# Mutational analysis of a minibinder against an N-acetyltransferase domain-containing protein

Target sequence: MTWLSPVTLSGPHARLEPLSRDHVAGLTDAVRDGELWKLWYTSIPSPEAMPSEIERRLGLQAAGSMLPFTVKDADGKVAGMTTYMNVDAANRRVEIGSTWYAQRVQRTALNNQCKLLLLTHAFEKLNCIAVEFRTHFFNHQSRRGIERLGAKLDGVLRSHQIAPNGTLRDTVVYSITAAEWPTVKAHLTYQMSERAR

Starting binder sequence: SNSSSGLGGALNQQERNEVEKMIIEVAEMIVALAELAKKSKNKKEIEAIRAMRRELMVMLEKLEPLR

Predicted starting complex, target first:
Amino acid sequence: MTWLSPVTLSGPHARLEPLSRDHVAGLTDAVRDGELWKLWYTSIPSPEAMPSEIERRLGLQAAGSMLPFTVKDADGKVAGMTTYMNVDAANRRVEIGSTWYAQRVQRTALNNQCKLLLLTHAFEKLNCIAVEFRTHFFNHQSRRGIERLGAKLDGVLRSHQIAPNGTLRDTVVYSITAAEWPTVKAHLTYQMSERAR
Amino acid sequence: SNSSSGLGGALNQQERNEVEKMIIEVAEMIVALAELAKKSKNKKEIEAIRAMRRELMVMLEKLEPLR
């Protein structure tokens, strides 16, 4: 049996379904909300590029390097994408990334629900030794979000990539380890109950 | 009006459409190679398929920013 296989993950605020070509219309609609693809520091696909992005992610899935999800909100409406990526079955490590959500859900419990579902599956079903998160050094909003999740800094890959605008990207690498997961789970569960008030 | 190779970094709409078609075709080839690897019983054949798949994955990485 393959270590990382397609799975549906569900909670009260989100449902993560294996990415399918049938999701193209919903994902195209979702990405228009907030015009997310226009941000220079993201690789979020435009509505017109959504079919090729779906095929790209399905190809990476077939190659064993990604398990892509379509994200649906509590009402079953398509709300975005997220993945396990940089899949390392030999060491039982994944990155959670390539994530975007429609603007309408960005200040809701959906993102925290998705992280809780993905981390629970990674640590408790896949027996990951660590789960990574990566972001641009200057994406301080993303860095704060990753740190509030309970991830700790592993390091900074200096001059890691050439960004689309020609600048050199430093990539900040964070992780949560298996030993830390019970405490992080308690933290996230508490955060979810606080937002319910 | 002049679409010479000297345009630099920005692609026009027709060129972006071509890139999107190439991404889809490369992704389909990766899927096909994954299916061939599952059917193969020959370790050298599997290694050759994986090498081709890695090259196609590099091609996807180069194409994605262009669309």

The site on the target, an N-acetyltransferase domain-containing protein, lay mainly along a helical stretch from Ala49 to Ala63. One end was polar, with Ser52, Glu53, Glu55 and Arg56, while Leu58, Gly59, Leu60, Ala62 and Ala63 made the other largely nonpolar. The 67-residue binder met this surface with two helices and its C-terminal arginine.

All structures described here, and all gains, losses and neutral effects, were estimated by computation and not measured. Each design was compared with the parent sequence, meaning the best one found up to that point.

## The two helices at the interface

The first design carried E28R in helix 1, where the binder's Glu28 had sat close to the similarly charged target Glu55. Predicted binding was greatly improved. Arg28 lay against Glu55 and formed a salt bridge with it. Exchanging repulsion for attraction probably explained the gain, and apparently outweighed the new proximity to the positive target Arg21. E28R was carried forward.

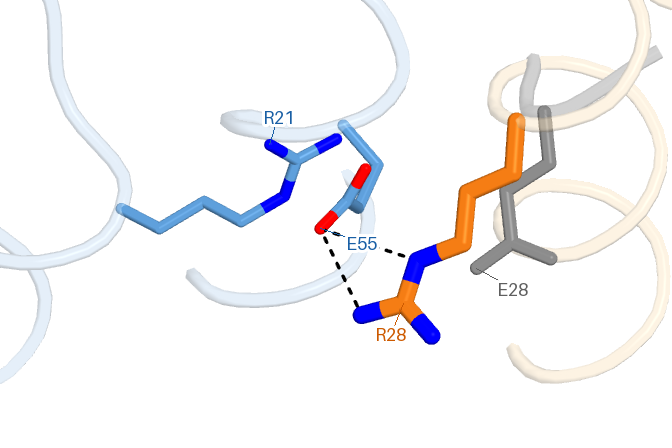
E28R with target Arg21 and Glu55, showing the old side chain in gray, the new one in orange and target residues in blue. In every panel, a dashed line is a polar contact in that particular model; some don't hold up in repeat predictions, and the text doesn't count them.

In helix 2, M57W replaced a methionine that rested against target Leu60 and Ala63. This design was a far poorer predicted binder and was discarded. The binder adopted a different pose, with Trp57 touching target Arg21, Val24, Pro51, Ile54 and Glu55. The rigid indole may have been too large for the space that flexible methionine had filled.

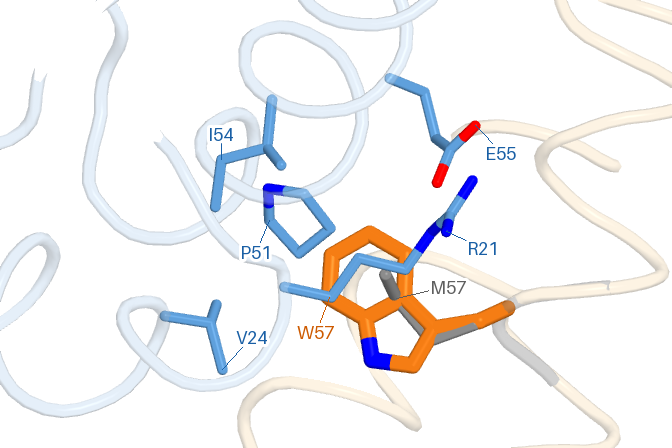
M57W with target Arg21, Val24, Pro51, Ile54 and Glu55, the old binder superimposed on the new pose.

## The N-terminal loop and nearby helix 1

E20D shortened a helix 1 side chain that contacted target Ala49 and Ser52 and hydrogen-bonded to the serine. Predicted binding was essentially unchanged, and Glu20 was retained. Asp20 lost the Ala49 contact but kept the hydrogen bond, suggesting that either acidic side chain could serve as a partner for Ser52.

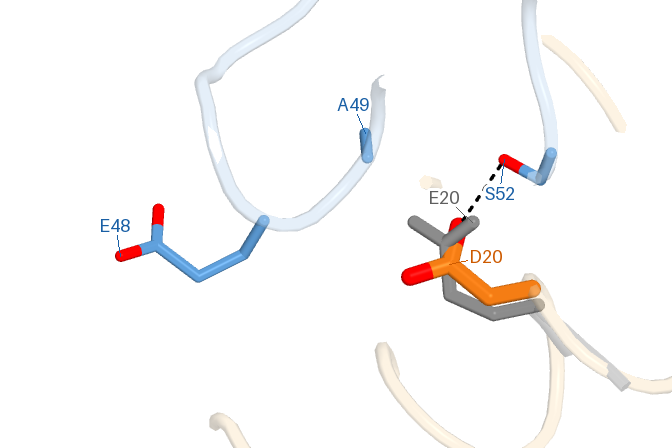
E20D with target Glu48, Ala49 and Ser52.

L7Y altered the binder's N-terminal loop, where Leu7 had no consistent contact with the target. The design performed about as well as the parent sequence in silico and was not adopted. Tyr7 found no lasting partner either.

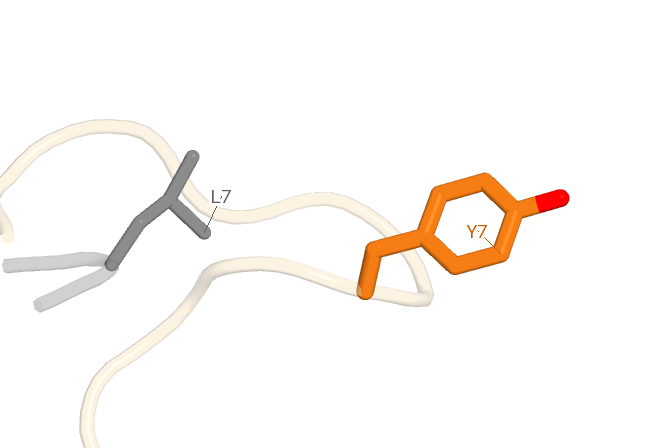
L7Y, with the old binder superimposed on the new pose and no target residue near enough to draw.

G8L added a hydrophobic side chain at the adjacent loop position, where glycine also lacked a stable target contact. By the model, the binder was about as likely to bind as before, so Gly8 stayed. Leu8 did not engage the target, consistent with this part of the loop lying outside the interface.

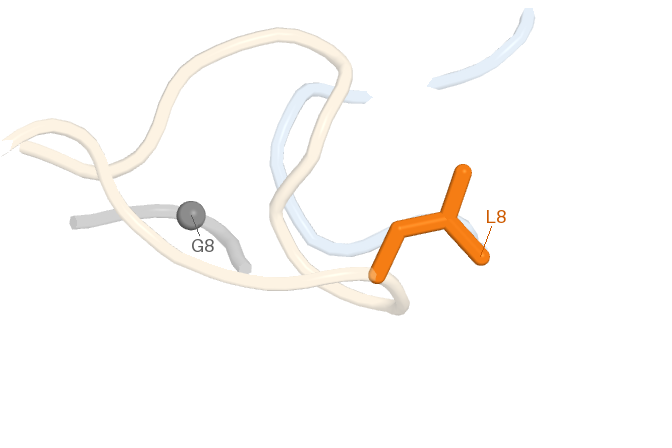
G8L, with the old binder overlaid on the new pose and no target residue in range.

K21R exchanged one positive residue for another at a helix 1 position that made no persistent contact with the target. The predicted effect was neutral, and lysine was kept. The binder's new arginine likewise stayed clear of the target, which probably left it little to contribute.

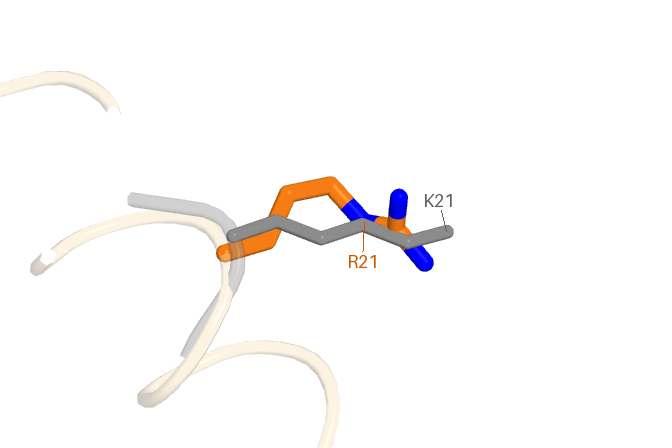
K21R in the binder, with no target residue close enough to show.

## Around target Gly59, Ala62 and Ala63

R53W replaced a helix 2 arginine that leaned on target Ala63. The design underperformed severely in silico and was dropped. The binder could no longer be placed reliably, so no new contacts could be assigned. A bulky ring may have fitted poorly where a slender, flexible chain had been.

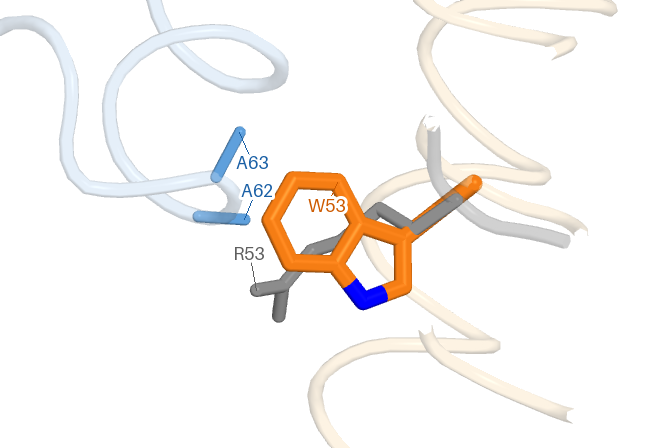
R53W with target Ala62 and Ala63.

V31I added one carbon to a helix 1 valine that touched target Ala62. The mutation was predicted to strengthen binding and entered the parent sequence. Ile31 reached target Leu58 and Gly59 as well as Ala62, and probably covered this nonpolar patch more fully. Elsewhere, binder Ile23 gained contact with target Arg56, while binder Arg67 lost contact with target Ala49.

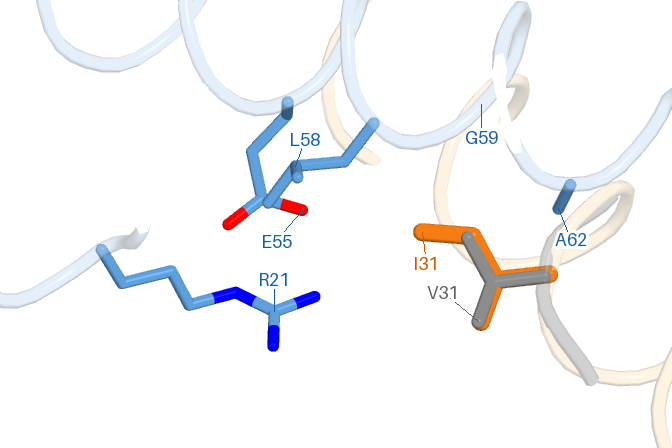
V31I with target Arg21, Glu55, Leu58, Gly59 and Ala62.

I30L moved the branch point of the neighboring side chain, which lay over target Gly59. The result was a better predicted binder, and the mutation was kept. Leu30 still touched Gly59, so its own contacts did not explain the gain. A salt bridge appeared between binder Glu64 and target Arg56, hinting at a favorable adjustment across the interface. Meanwhile, binder Glu20, Ile23 and Arg28 lost close packing with target Ala49, Ser52 and Glu55, respectively, although the Arg28 salt bridge remained.

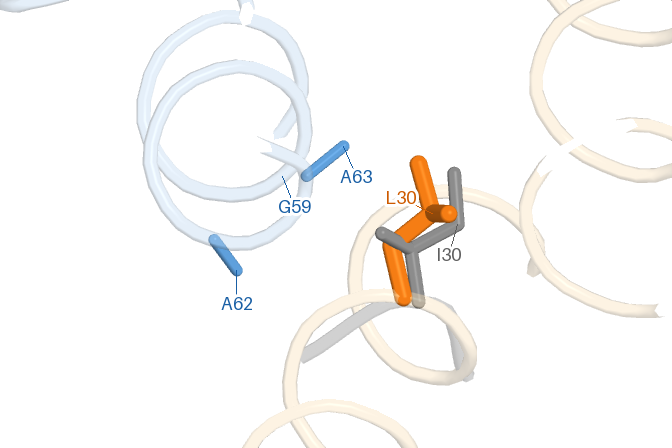
I30L with target Gly59, Ala62 and Ala63.

## The middle of the binding face

R28G removed the binder side chain that paired with target Glu55 and lay near target Arg21. Predicted binding was sharply reduced, and Arg28 was retained. Gly28 made no stable contact, and renewed packing of binder Glu20 and Ile23 against target Ala49 and Ser52 did not compensate. This suggested that the salt bridge had value beyond relieving the original repulsion, although glycine may also have destabilized the helix.

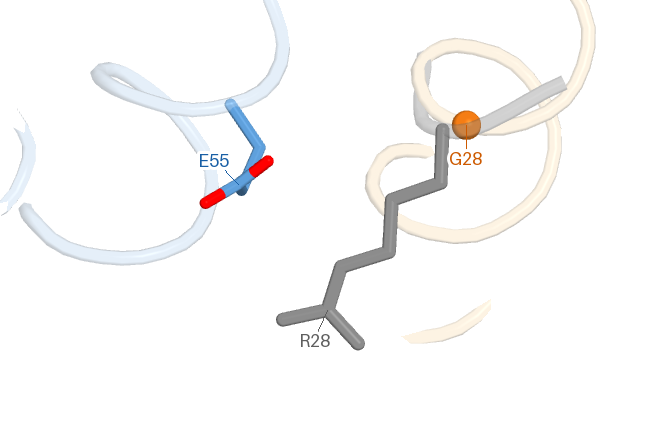
R28G with target Glu55.

M57W was then tested in the updated parent sequence, where Met57 still contacted target Leu60 and Ala63. By the model, the design was much less likely to bind, and it was set aside. This time no dependable binding arrangement emerged. Similar losses in two backgrounds supported the inference that the position could not accommodate tryptophan.

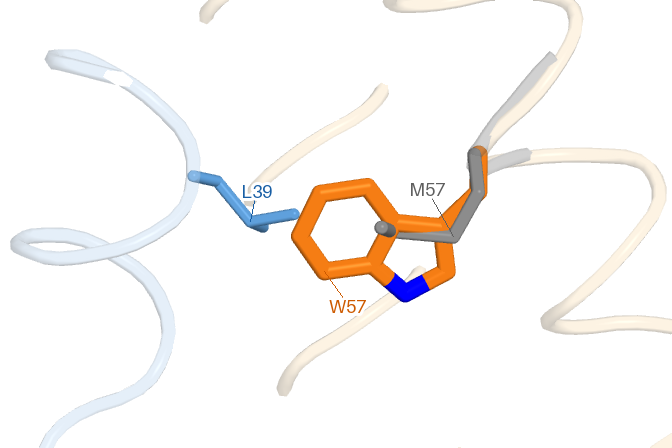
M57W with target Leu39, the old binder superimposed on the new pose.

The next design combined A27N and I31R in helix 1. Ala27 had touched target Glu55, and Ile31 had covered target Leu58, Gly59 and Ala62. The pair was predicted to weaken binding greatly, and neither mutation was kept. The binder's position on the target became uncertain. Asparagine may have crowded a close approach between helices, or arginine may have brought charge onto a nonpolar patch, but the effects could not be separated.

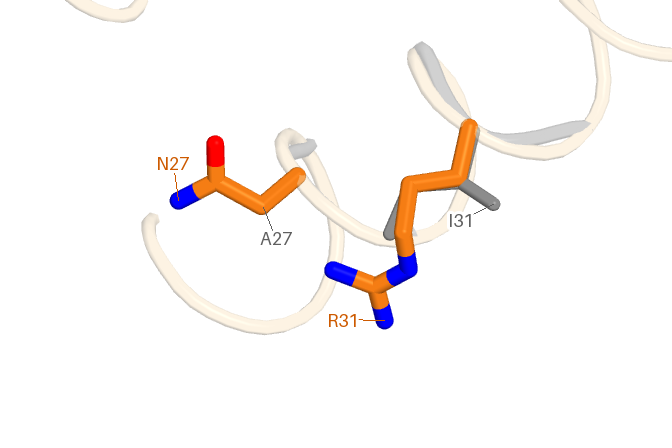
A27N and I31R, with the old binder overlaid on the new pose and no target residue near enough to draw.

Another design combined A27G and R53Q, at binder positions that contacted target Glu55 and Ala63, respectively. It outperformed the parent sequence in silico, and both mutations were carried forward. Gly27 only grazed target Glu55 and Gly59, Gln53 preserved the Ala63 contact, and binder Ile23 regained contact with target Ser52. Glycine may have let the helices settle together, and glutamine may have supplied similar packing without a charge. Neither was tested alone, so neither could be credited with the gain.

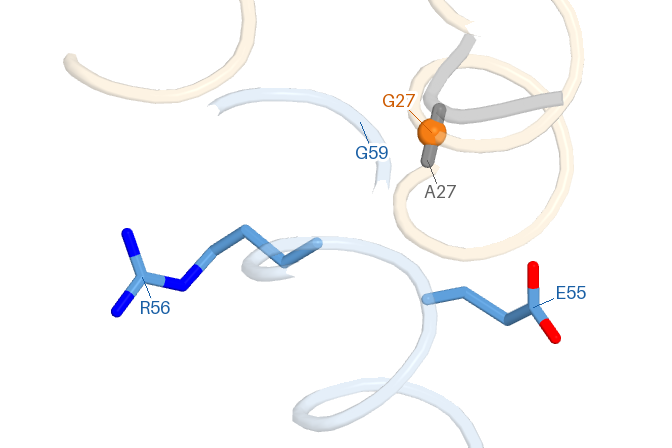
A27G with target Glu55, Arg56 and Gly59.

## Around target Glu53, Glu55 and Arg56

R28E restored the starting glutamate in place of the arginine that bridged to target Glu55. This made a much poorer predicted binder, and the parent sequence stood. Glu28 again put negative charge beside Glu55. Binder Glu64 exchanged its salt bridge with target Arg56 for simple packing, while binder Pro65 and Arg67 gained packing against target Pro164 and Glu53. Together with the glycine result, this pointed to a preference for positive charge at position 28.

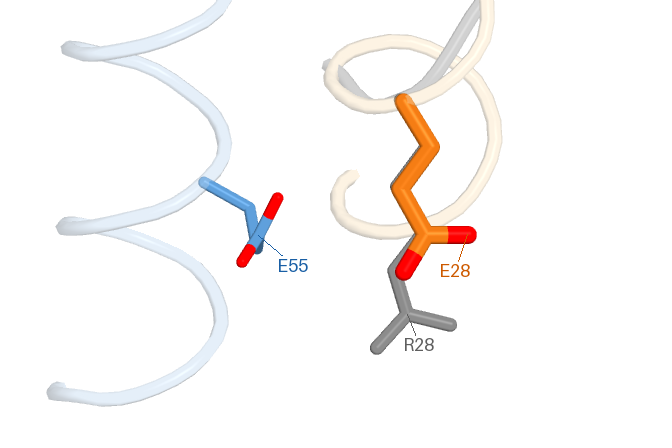
R28E with target Glu55.

R67Y changed the binder's terminal residue, which hydrogen-bonded to target Ser52 and formed a salt bridge with target Glu53, close to the positive target Arg56. Predicted binding was strongly reduced, so Arg67 stayed. Tyr67 touched target Ala49 and hydrogen-bonded to Glu53, but the bonds to Ser52 from both this position and binder Glu20 disappeared. Binder Glu64 was no longer near the like charge of Glu53, yet the lost salt bridge and hydrogen bonds probably cost more than the reduced repulsion returned.

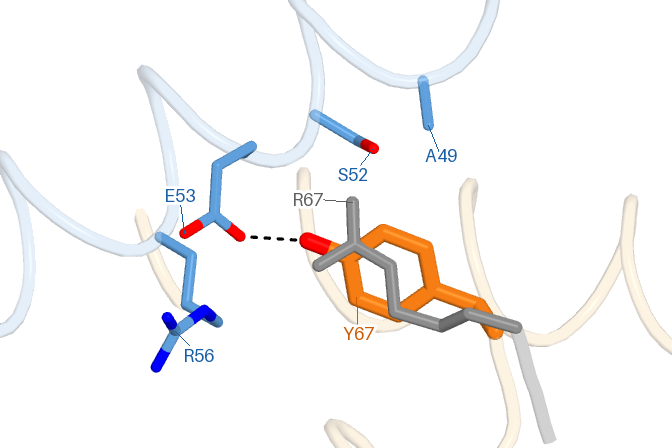
R67Y with target Ala49, Ser52, Glu53 and Arg56.

L60Y replaced the binder's Leu60, which sat in helix 2 against target Arg56 and the target's own Leu60. The design underperformed in silico and was not retained. Tyr60 kept both partners, but binder Glu64 lost its salt bridge to target Arg56, along with its proximity to target Glu53, and binder Arg67 lost its hydrogen bond to target Ser52. The larger ring may have disturbed these neighboring polar interactions.

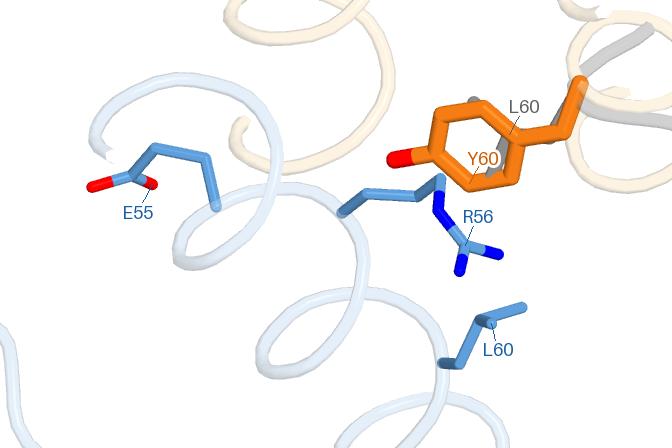
L60Y in the binder with target Glu55, Arg56 and Leu60.

## The interface as a whole

The best design carried A27G, E28R, I30L, V31I and R53Q. By the model, it was far more likely to bind than the starting sequence, and its interface was predicted with confidence.

Final binder sequence: SNSSSGLGGALNQQERNEVEKMIIEVGRMLIALAELAKKSKNKKEIEAIRAMQRELMVMLEKLEPLR

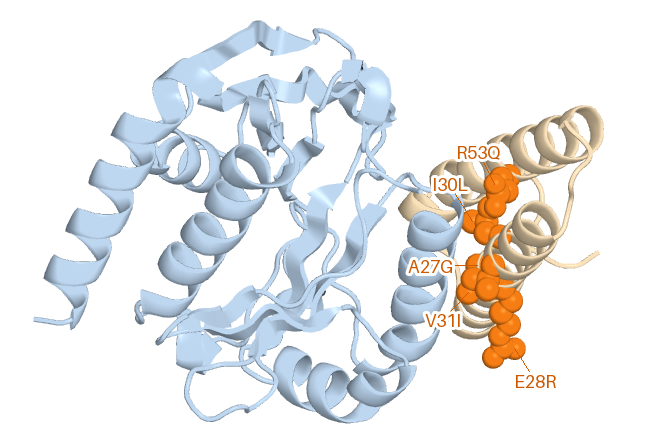
The final complex, with the target in pale blue, the binder in pale orange and side chains that differ from the start as orange spheres.

At the polar end of the site, the predictions favored complementary charges, most clearly binder Arg28 opposite target Glu55 and binder Arg67 reaching target Glu53 and Ser52. Binder Glu64 paired with target Arg56, though it was never mutated, and either glutamate or aspartate at binder position 20 served target Ser52.

Over the nonpolar end, they favored aliphatic or flexible binder side chains: Leu30 and Ile31 over target Leu58, Gly59 and Ala62, Met57 against target Leu60 and Ala63, and Leu60 against target Arg56 and Leu60. Binder Ile23, Ile24 and Ala34 added packing but were not varied, while a small Gly27 and a neutral Gln53 were favored as a pair. The mutations at binder positions 7, 8 and 21 offered no predicted benefit. The predictions argued against glutamate or glycine at binder position 28, the combination of Asn27 and Arg31, tryptophan at 53 or 57, and tyrosine at 60 or 67.